# How a nanobody fits the helical face of ClpS

The surface this nanobody covers is almost entirely helical. One stretch presents aromatic side chains among glutamates and ends in a pair of asparagines, while its neighbour offers a small polar edge of serine and threonine. The target is ClpS, the ATP-dependent Clp protease adapter protein, from an unclassified Symploca.

Target sequence: MSVETIEKRSTARKHAPRYRVLLHNDDFNSMEYVVQVLISTVASLTQPEAVNIMMEAHISGIALVITCAQEHAEFYCETLKNNGLTSTMEPDE

Starting nanobody: QVQLQESGGGSVQAGGSLRLSCVASGSILRIVIMDWYRQAPGKQRELVAGINNSGRTMYGDFVKGRFTISRDNAKNTVYLQMDSLKPEDTAVYYCAALANLSKGLVNRYWGHGTQVTVSS

This is the structural model for those sequences.
């Protein structure tokens, strides 16, 4: 694979980069609180999805909340942290 | 236990401006997010803009710099300044808020909406 081929693939992606918003486990907040913060912060999440995210973070230490444009990911991540949850974000690649 | 009241809607010609306001009242410990959504007939409700308690904002892709969200925390009020309005902006605009009522209790509340009509 040549350097030119790699550059051509990169420049062909014209959409804004996407970011993963992640929830990390913590032992302080109740499961109910975590679920309520998730569905209240990210309006596209259903309650079952938020329960699954909370359980995955609990069991595995980390869970994907949502993948979205950078501006929205920054908003969600900051808001989750402002409500006492541990959240990070990273490029979706 | 939280009420949201929108105001400022109405009719304008294309290219005009409107400023929407939304006041939150009730038993509120603090408001974490205040948002605007809109819904046109036959379409799904879509995000217009949001602002969190740190002042960070987000906008729907269709806004393209034409609208500006701001908030006055002392008044539990959010504003949406809408400039360069187009007929496709015609919709009912809803205020929403994520609010803490007490520690360990948080919920999202919705207003009843205000009509915005933009004529060509």
């Amino acid at each position: 694979m040549s350097v030119e081929t790699i550059e051509k693939r990169s420049t062909a992606r014209k959409h804004a980069p996407r970011y993963r918003v992640l929830l990390h486990n913590d032992d302080f907040n109740s499961m109910e609180y975590v679920v309520q913060v998730l569905i209240s912060t990210v309006a596209s999440l259903t309650q079952p999805e938020a329960v699954n995210i909370m359980m995955e973070a609990h069991i595995s230490g980390i869970a994907l909340v949502i993948t979205c444009a950078q501006e929205h990911a920054e908003f969600y991540c900051e808001t989750l942290k402002n409500n006492g949850l541990t959240s990070t974000m990273e490029p979706d690649e | 236990q939280v009420q949201l009241q929108e105001s400022g809607g109405g009719s304008v010609q294309a290219g005009g401006s409107l400023r929407l306001s939304c006041v939150a009242s009730g038993s509120i410990l603090r408001i974490v997010i205040m948002d605007w959504y809109r819904q046109a007939p036959g379409k799904q409700r879509e995000l217009v803009a949001g602002i969190n308690n740190s002042g960070r904002t987000m906008y729907g892709d269709f806004v393209k710099g034409r609208f500006t969200i701001s908030r006055d925390n002392a008044k539990n009020t959010v504003y949406l300044q809408m400039d360069s309005l187009k007929p496709e902006d015609t919709a009912v605009y809803y205020c929403a808020a994520l609010a803490n009522l007490s520690k360990g209790l948080v919920n999202r509340y919705w207003g009843h909406g205000t009509q915005v009509t933009v004529s060509s």

All structures and binding outcomes here are computed predictions, with no experiment behind them. Residues are numbered sequentially along each chain, not by an antibody scheme. Mutations are always in the binder, and each design is built on the best design so far.

## CDR1 and CDR2 along the aromatic helix

The first design carries M58A. The binder's Met58, in CDR2, lies against the target's Glu71, His72, Phe75 and Tyr76. The predicted verdict is strongly destabilizing for binding, and the starting design stays. No reliable pose emerges, probably because alanine cannot fill the space that a long, flexible methionine occupies among the aromatic rings.

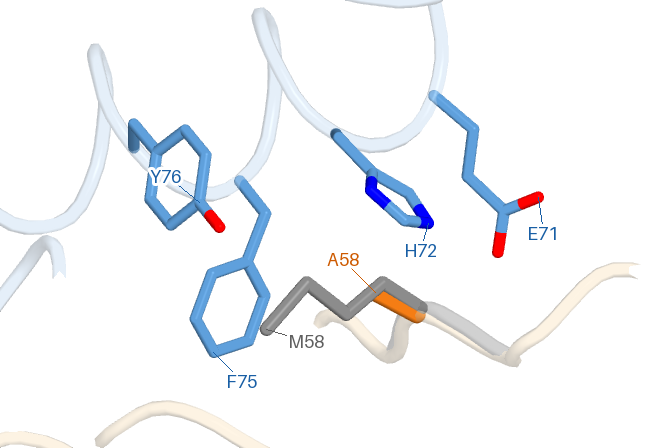
M58A beside target Glu71, His72, Phe75 and Tyr76, with the old side chain gray, the new one orange and target residues blue. Here and below, any dashes link polar atoms that lie close in one sampled model; the description keeps to bonds found in a majority of the models.

Next come V32L, N53S and L105S. Binder Val32 rests on target Asn83, binder Asn53 grazes target Asn82, and Leu105 in CDR3 has no steady partner. The binder is predicted to underperform the best design so far, so all three are dropped. It cannot be placed with confidence. A larger hydrophobic group at position 32 may suit the asparagines poorly, but no single mutation can be blamed.

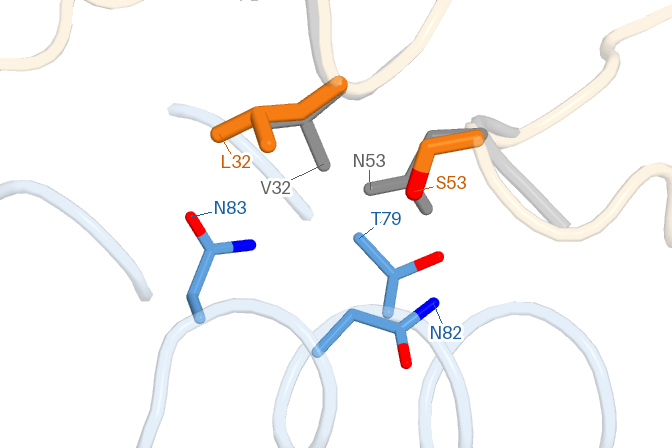
V32L and N53S near target Thr79, Asn82 and Asn83.

N52T changes a CDR2 asparagine that lies on target Phe75 and hydrogen-bonds to Glu78 and Thr79. Should the binder carry it, its predicted affinity rises sharply, making this the best design so far. Threonine gives up the Thr79 bond, keeps the other contacts and adds packing against Glu78. Elsewhere, binder Ser54 gains a hydrogen bond to Glu78, and binder Ile33 loses target Thr41. The compact, branched side chain may settle this version of the loop against the glutamate.

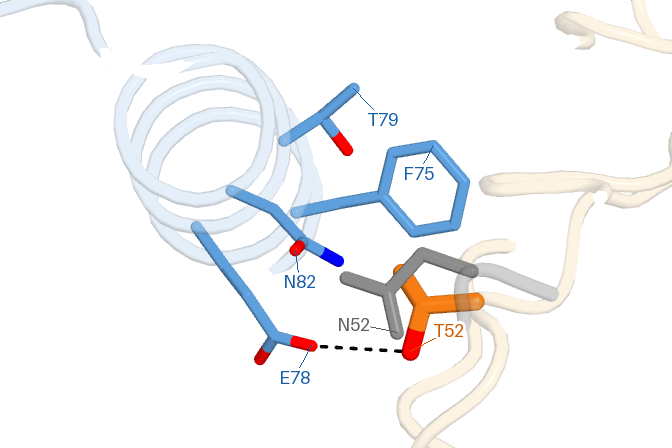
N52T with target Phe75, Glu78, Thr79 and Asn82.

## Across both helices

I33M and R108Y arrive together. Ile33 in CDR1 contacts target Phe75 and Thr79, while Arg108 in CDR3 lies against target Ser40 and hydrogen-bonds to it through both backbone and side chain. The pair is computed to be strongly destabilizing for binding and is discarded. No dependable pose remains. Tyrosine may be unable to reproduce arginine's bond to the target backbone, though the methionine could also be responsible.

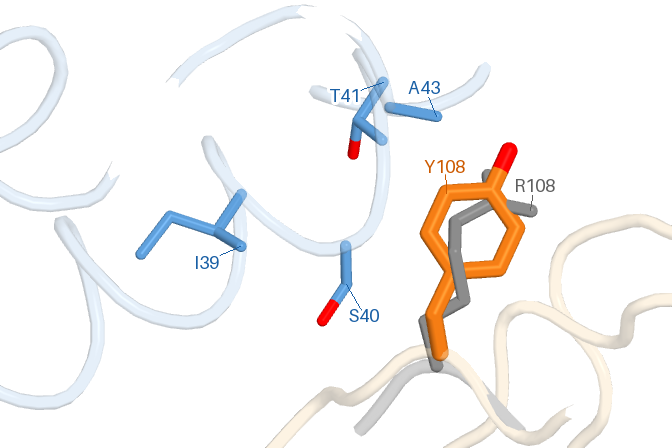
R108Y with target Ile39, Ser40, Thr41 and Ala43.

Another design combines T52N, M58F and K103P. Binder Thr52 engages target Phe75 and Glu78, Met58 sits in the target's aromatic patch, and Lys103 in CDR3 makes no lasting contact. In the prediction it falls far short of the best design so far and is set aside, its binding geometry unresolved. Reversing N52T plausibly costs something here, a rigid ring may not fit where methionine does, and proline may distort CDR3. These effects cannot be separated.

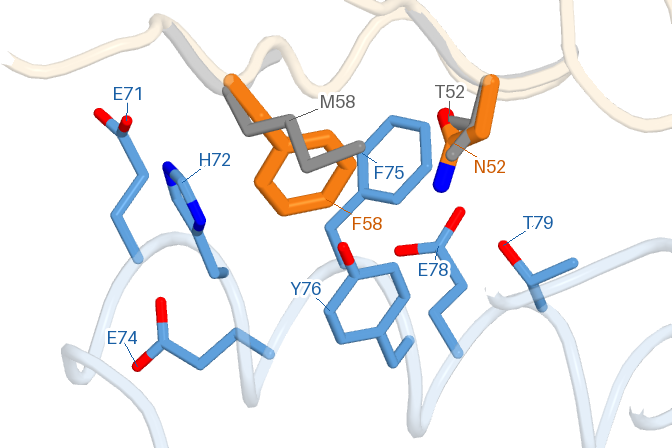
M58F and T52N with target Glu71, His72, Phe75, Tyr76, Glu78 and Thr79.

V32S and G104N alter two lightly engaged positions: binder Val32 now only brushes target Thr79, Asn82 and Asn83, and binder Gly104 skims target Tyr33. With both, expected affinity rises, and they are carried forward. Ser32 hydrogen-bonds to Asn83, whereas Asn104 still hardly reaches Tyr33. A small hydroxyl is a natural partner for an amide and may explain the gain, although neither mutation is tested alone.

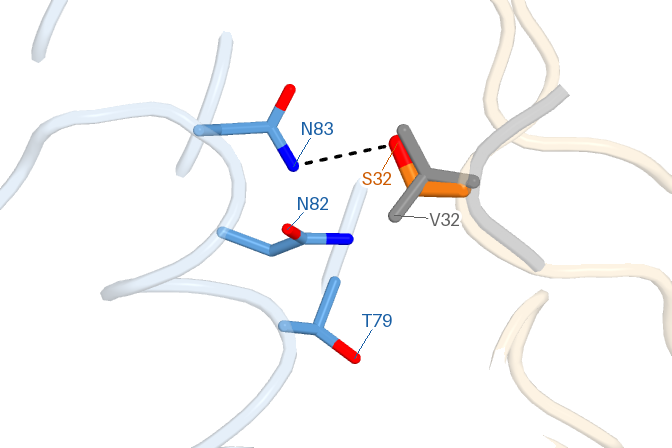
V32S with target Thr79, Asn82 and Asn83.

G50N adds a side chain to a CDR2 glycine in marginal contact with target Phe75. The modelled effect on binding is severely destabilizing, so glycine stays. The complex has no convincing arrangement. There is probably too little room for asparagine beside the ring, or the loop needs glycine's backbone freedom.

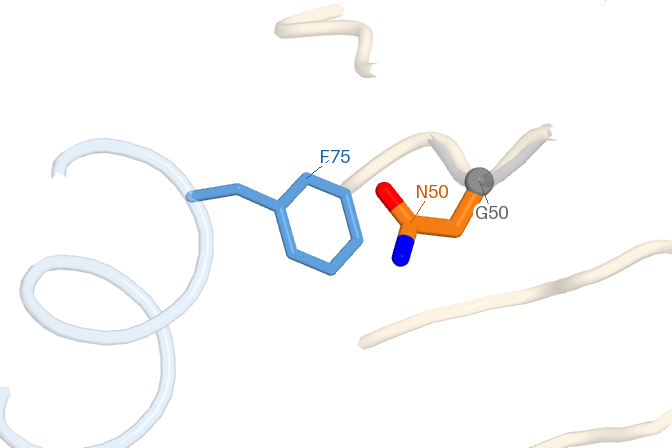
G50N beside target Phe75.

## CDR3, the Ser40 edge and the aromatic patch

K103R exchanges one positive residue for another at a binder position that just grazes target Tyr33. This design is predicted to perform like the best design so far, and lysine is retained. Arginine makes the same glancing contact, suggesting that neither side chain contributes much to the interface.

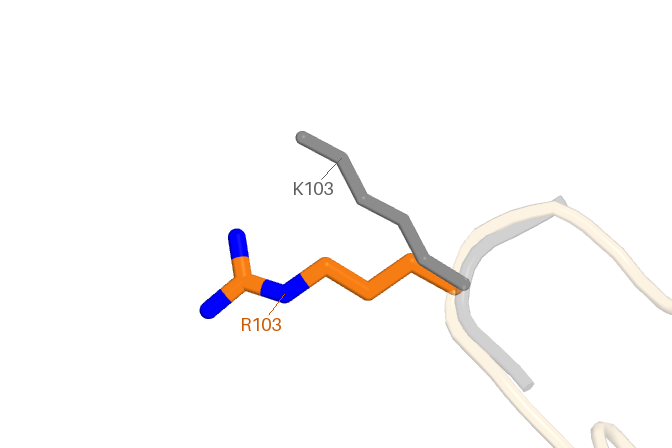
K103R, with no target residue near enough to be drawn.

L98F and R108H both face the target's Ser40 edge. Binder Leu98 lies against Ser40 and Thr41, while binder Arg108 contacts Ser40 and Ala43 and bonds to Ser40 through its own backbone. Should the binder carry both, its computed affinity falls steeply, so neither is kept. No trustworthy pose is found. Phenylalanine may crowd the edge, and histidine lacks arginine's reach; either could account for the loss.

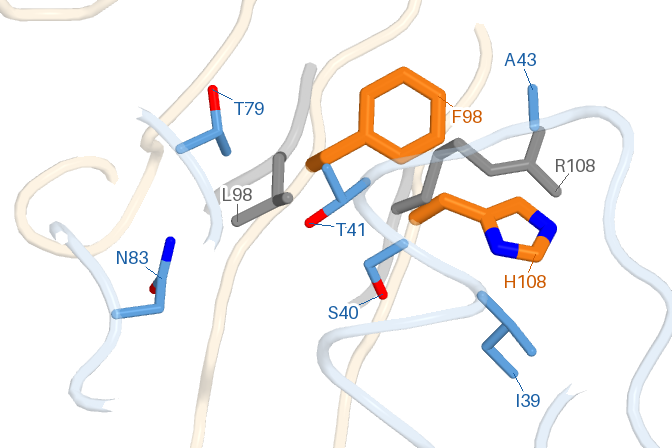
L98F and R108H with target Ile39, Ser40, Thr41, Ala43, Thr79 and Asn83.

M58S puts a small polar residue in place of the methionine that covers target Glu71, His72, Phe75 and Tyr76. The prediction is a large destabilization of binding, and Met58 remains. As with alanine, the binder has no well-defined placement. Together, these single mutations suggest that the patch needs the nonpolar bulk methionine supplies.

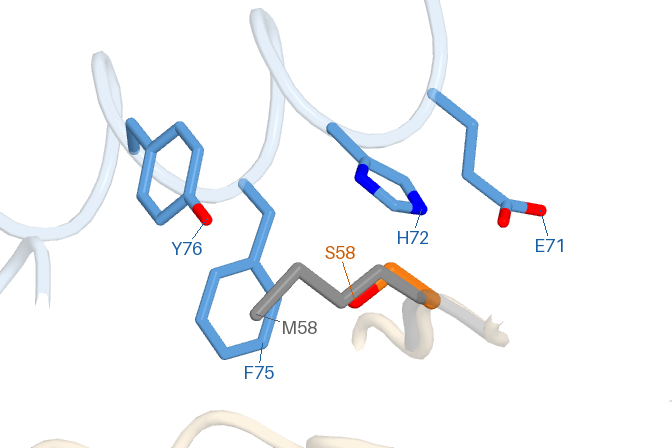
M58S with target Glu71, His72, Phe75 and Tyr76.

The next design joins Y59N, L98I and K103N. The backbone of binder Tyr59 hydrogen-bonds to target Glu71 and His72. In CDR3, Leu98 rests on target Ser40 and Thr41, and Lys103 skims target Tyr33. The binder is expected to underperform the best design so far and is not adopted. All three new residues keep their predecessors' contacts, although binder Arg108 loses its packing on target Ala43. That hints at a shift in CDR3, but the contacts do not clearly explain the decline.

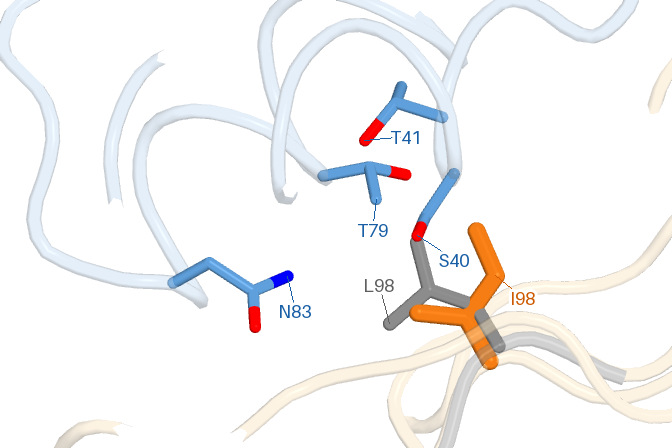
L98I with target Ser40, Thr41, Thr79 and Asn83.

L98A shortens that same leucine, which lies against target Ser40 and Thr41. With alanine there, modelled affinity rises, and this becomes the best design so far. Ala98 keeps only Ser40, while binder Ile33 regains Thr41. The gain comes despite lost hydrogen bonds from binder Asn107 to target Gln36 and from the backbone of binder Arg108 to Ser40. A smaller residue may let the surfaces settle together, which would fit the poorer results of the designs containing phenylalanine or isoleucine here.

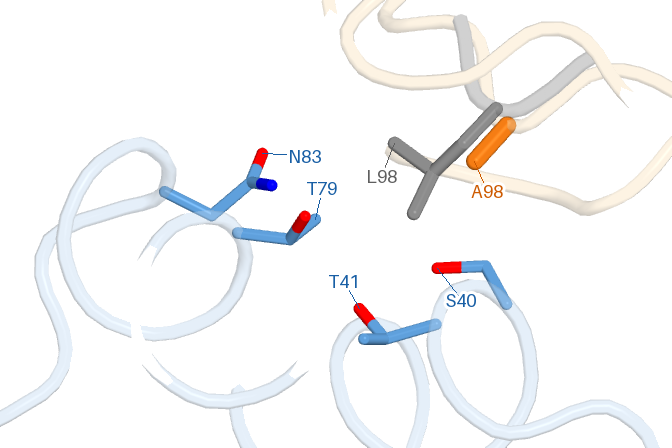
L98A with target Ser40, Thr41, Thr79 and Asn83.

L105Y places an aromatic ring at a CDR3 position that only brushes target Tyr33 and Gln36. The computed verdict is neutral for binding, so leucine stays. Tyrosine does lie against Gln36, but such a peripheral contact may repay little more than the cost of holding the side chain still.

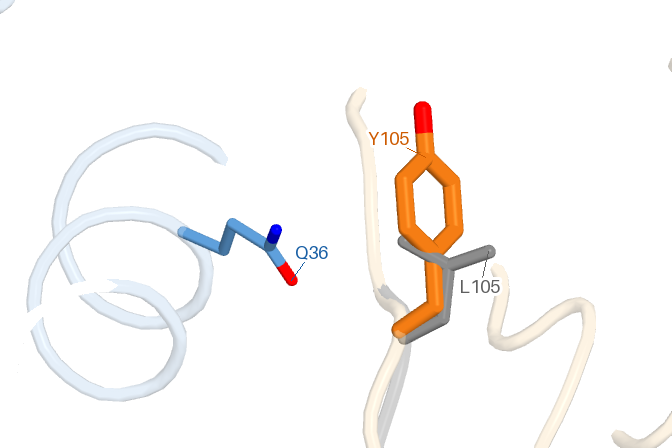
L105Y beside target Gln36.

## Around Glu78, Phe75 and the CDR3 rim

N53D introduces a negative charge at a CDR2 asparagine in faint contact with target Asn82. The binder is predicted to match the best design so far, which is left unchanged. Asp53 sits near the similarly charged target Glu78. Repulsion would seem likely, yet no clear penalty appears, perhaps because water screens the charges.

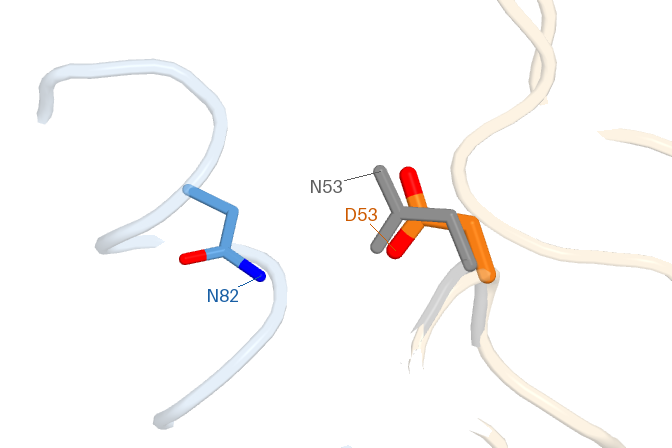
N53D beside target Asn82.

T52N, N53D and N100Q are now combined. Binder Thr52 lies on target Phe75 and Glu78 and bonds to the latter, binder Asn53 grazes target Asn82, and Asn100 in CDR3 skims target Tyr33 and Asn83. Should the binder carry all three, its predicted affinity rises, and all are carried forward. Asn52 keeps Phe75 and hydrogen-bonds to both Glu78 and Thr79 of the target. Binder Asp53 and Ser54 each bond to Asn82, while Gln100 stays in marginal contact with Tyr33.

Threonine is strongly favored at position 52 in the starting design, and N53D alone is neutral, so the effects appear to depend on their surroundings. A cooperative hydrogen-bond network in CDR2 is a plausible cause, though N100Q may also contribute.

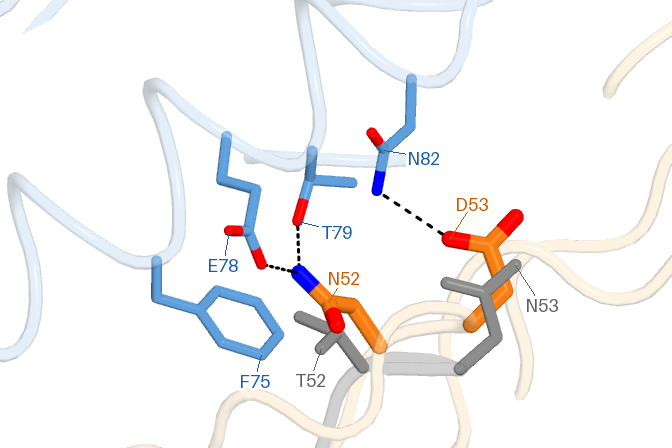
T52N and N53D with target Phe75, Glu78, Thr79 and Asn82.

R56Q, N104F and R108L span the interface. Binder Arg56 lies along target Glu74, Phe75 and Glu78, forming salt bridges with the glutamates. Binder Asn104 brushes target Tyr33 and Gln36, and binder Arg108 contacts target Ser40 and Ala43 while bonding to the Ser40 backbone. The combination is predicted to be heavily destabilizing for binding and is rejected. No credible pose survives. Glutamine cannot form salt bridges and leucine's side chain cannot donate a hydrogen bond, so the lost arginines are likely suspects, though neither is isolated.

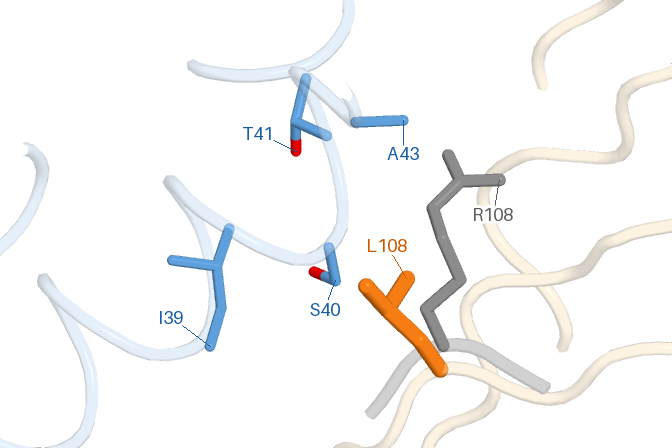
R108L with target Ile39, Ser40, Thr41 and Ala43.

I33V trims one carbon from the CDR1 isoleucine that touches target Thr41, Phe75 and Thr79. The modelled binder performs about as well as the best design so far, and isoleucine is kept. Valine retains only Phe75, which suggests that a branched hydrophobic group against this ring supplies most of what the position offers.

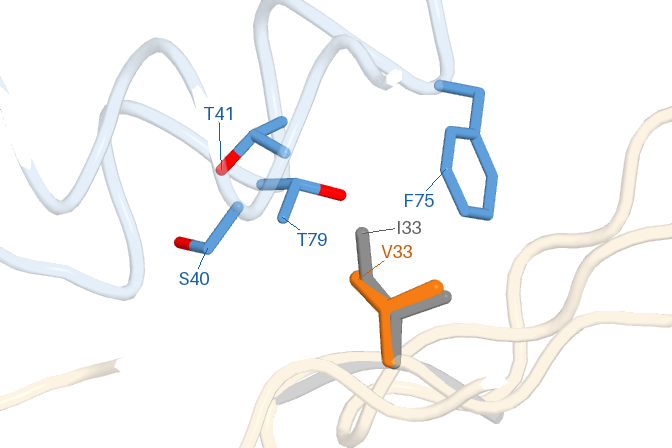
I33V with target Ser40, Thr41, Phe75 and Thr79.

R56E and Y59H both change CDR2. Arg56 lies against target Phe75 and pairs with Glu74 and Glu78, while the Tyr59 backbone bonds to target Glu71 and His72. The binder is computed to underperform the best design so far, and both mutations are dropped. Glu56 still touches Glu78, but like charges now meet where the salt bridges were, and binder Asn52 loses its bond to Glu78. His59 preserves the backbone bonds and adds a hydrogen bond to Glu71. The charge reversal is therefore the likelier cause, though it is not tested separately.

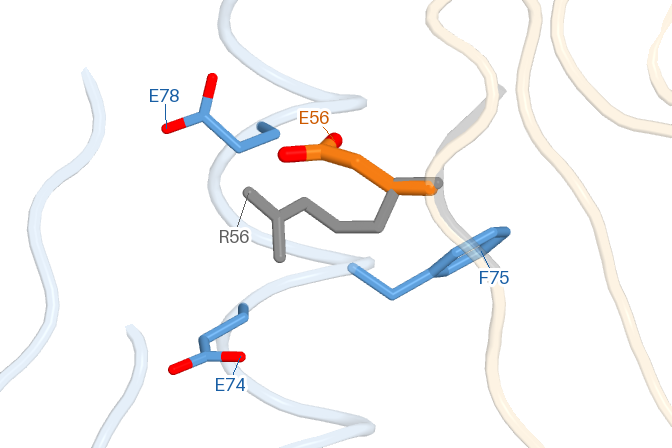
R56E with target Glu74, Phe75 and Glu78.

## The whole interface

The best design overall carries V32S, N53D, L98A, N100Q and G104N, with position 52 back at its original asparagine. It is predicted to bind far better than the start, and its interface is modelled with confidence.

Final nanobody: QVQLQESGGGSVQAGGSLRLSCVASGSILRISIMDWYRQAPGKQRELVAGINDSGRTMYGDFVKGRFTISRDNAKNTVYLQMDSLKPEDTAVYYCAAAAQLSKNLVNRYWGHGTQVTVSS

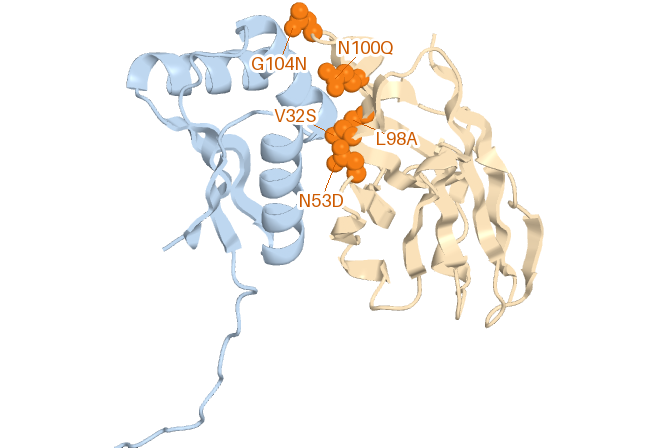
The final complex, with the target pale blue, the binder pale orange and side chains that differ from the start as orange spheres.

The predictions favor a binder that fits closely around target Phe75. That means methionine at binder position 58, glycine at 50, and a branched hydrophobic residue, isoleucine or valine, at 33. Around this core they favor polar partners: binder Arg56 for target Glu74 and Glu78, the backbone of position 59 for target Glu71 and His72, and small hydrogen-bonding side chains at 32 and 52 to 54 for target Glu78, Thr79, Asn82 and Asn83. Whether threonine or asparagine serves better at 52 seems to depend on the rest of the binder.

On the neighbouring helix, the favored arrangement has a small residue at binder position 98, Arg108 reaching the backbone of target Ser40, and binder Val106 covering target Tyr33, Gln36 and Val37. The single mutations at 103 and 105 make little difference.

The clearest things to avoid are shrinking Met58 and enlarging Gly50. Designs that replace Arg56 or Arg108, or put an aromatic ring at 58 or 98, also fare poorly in the predictions, although that evidence comes only from combined mutations.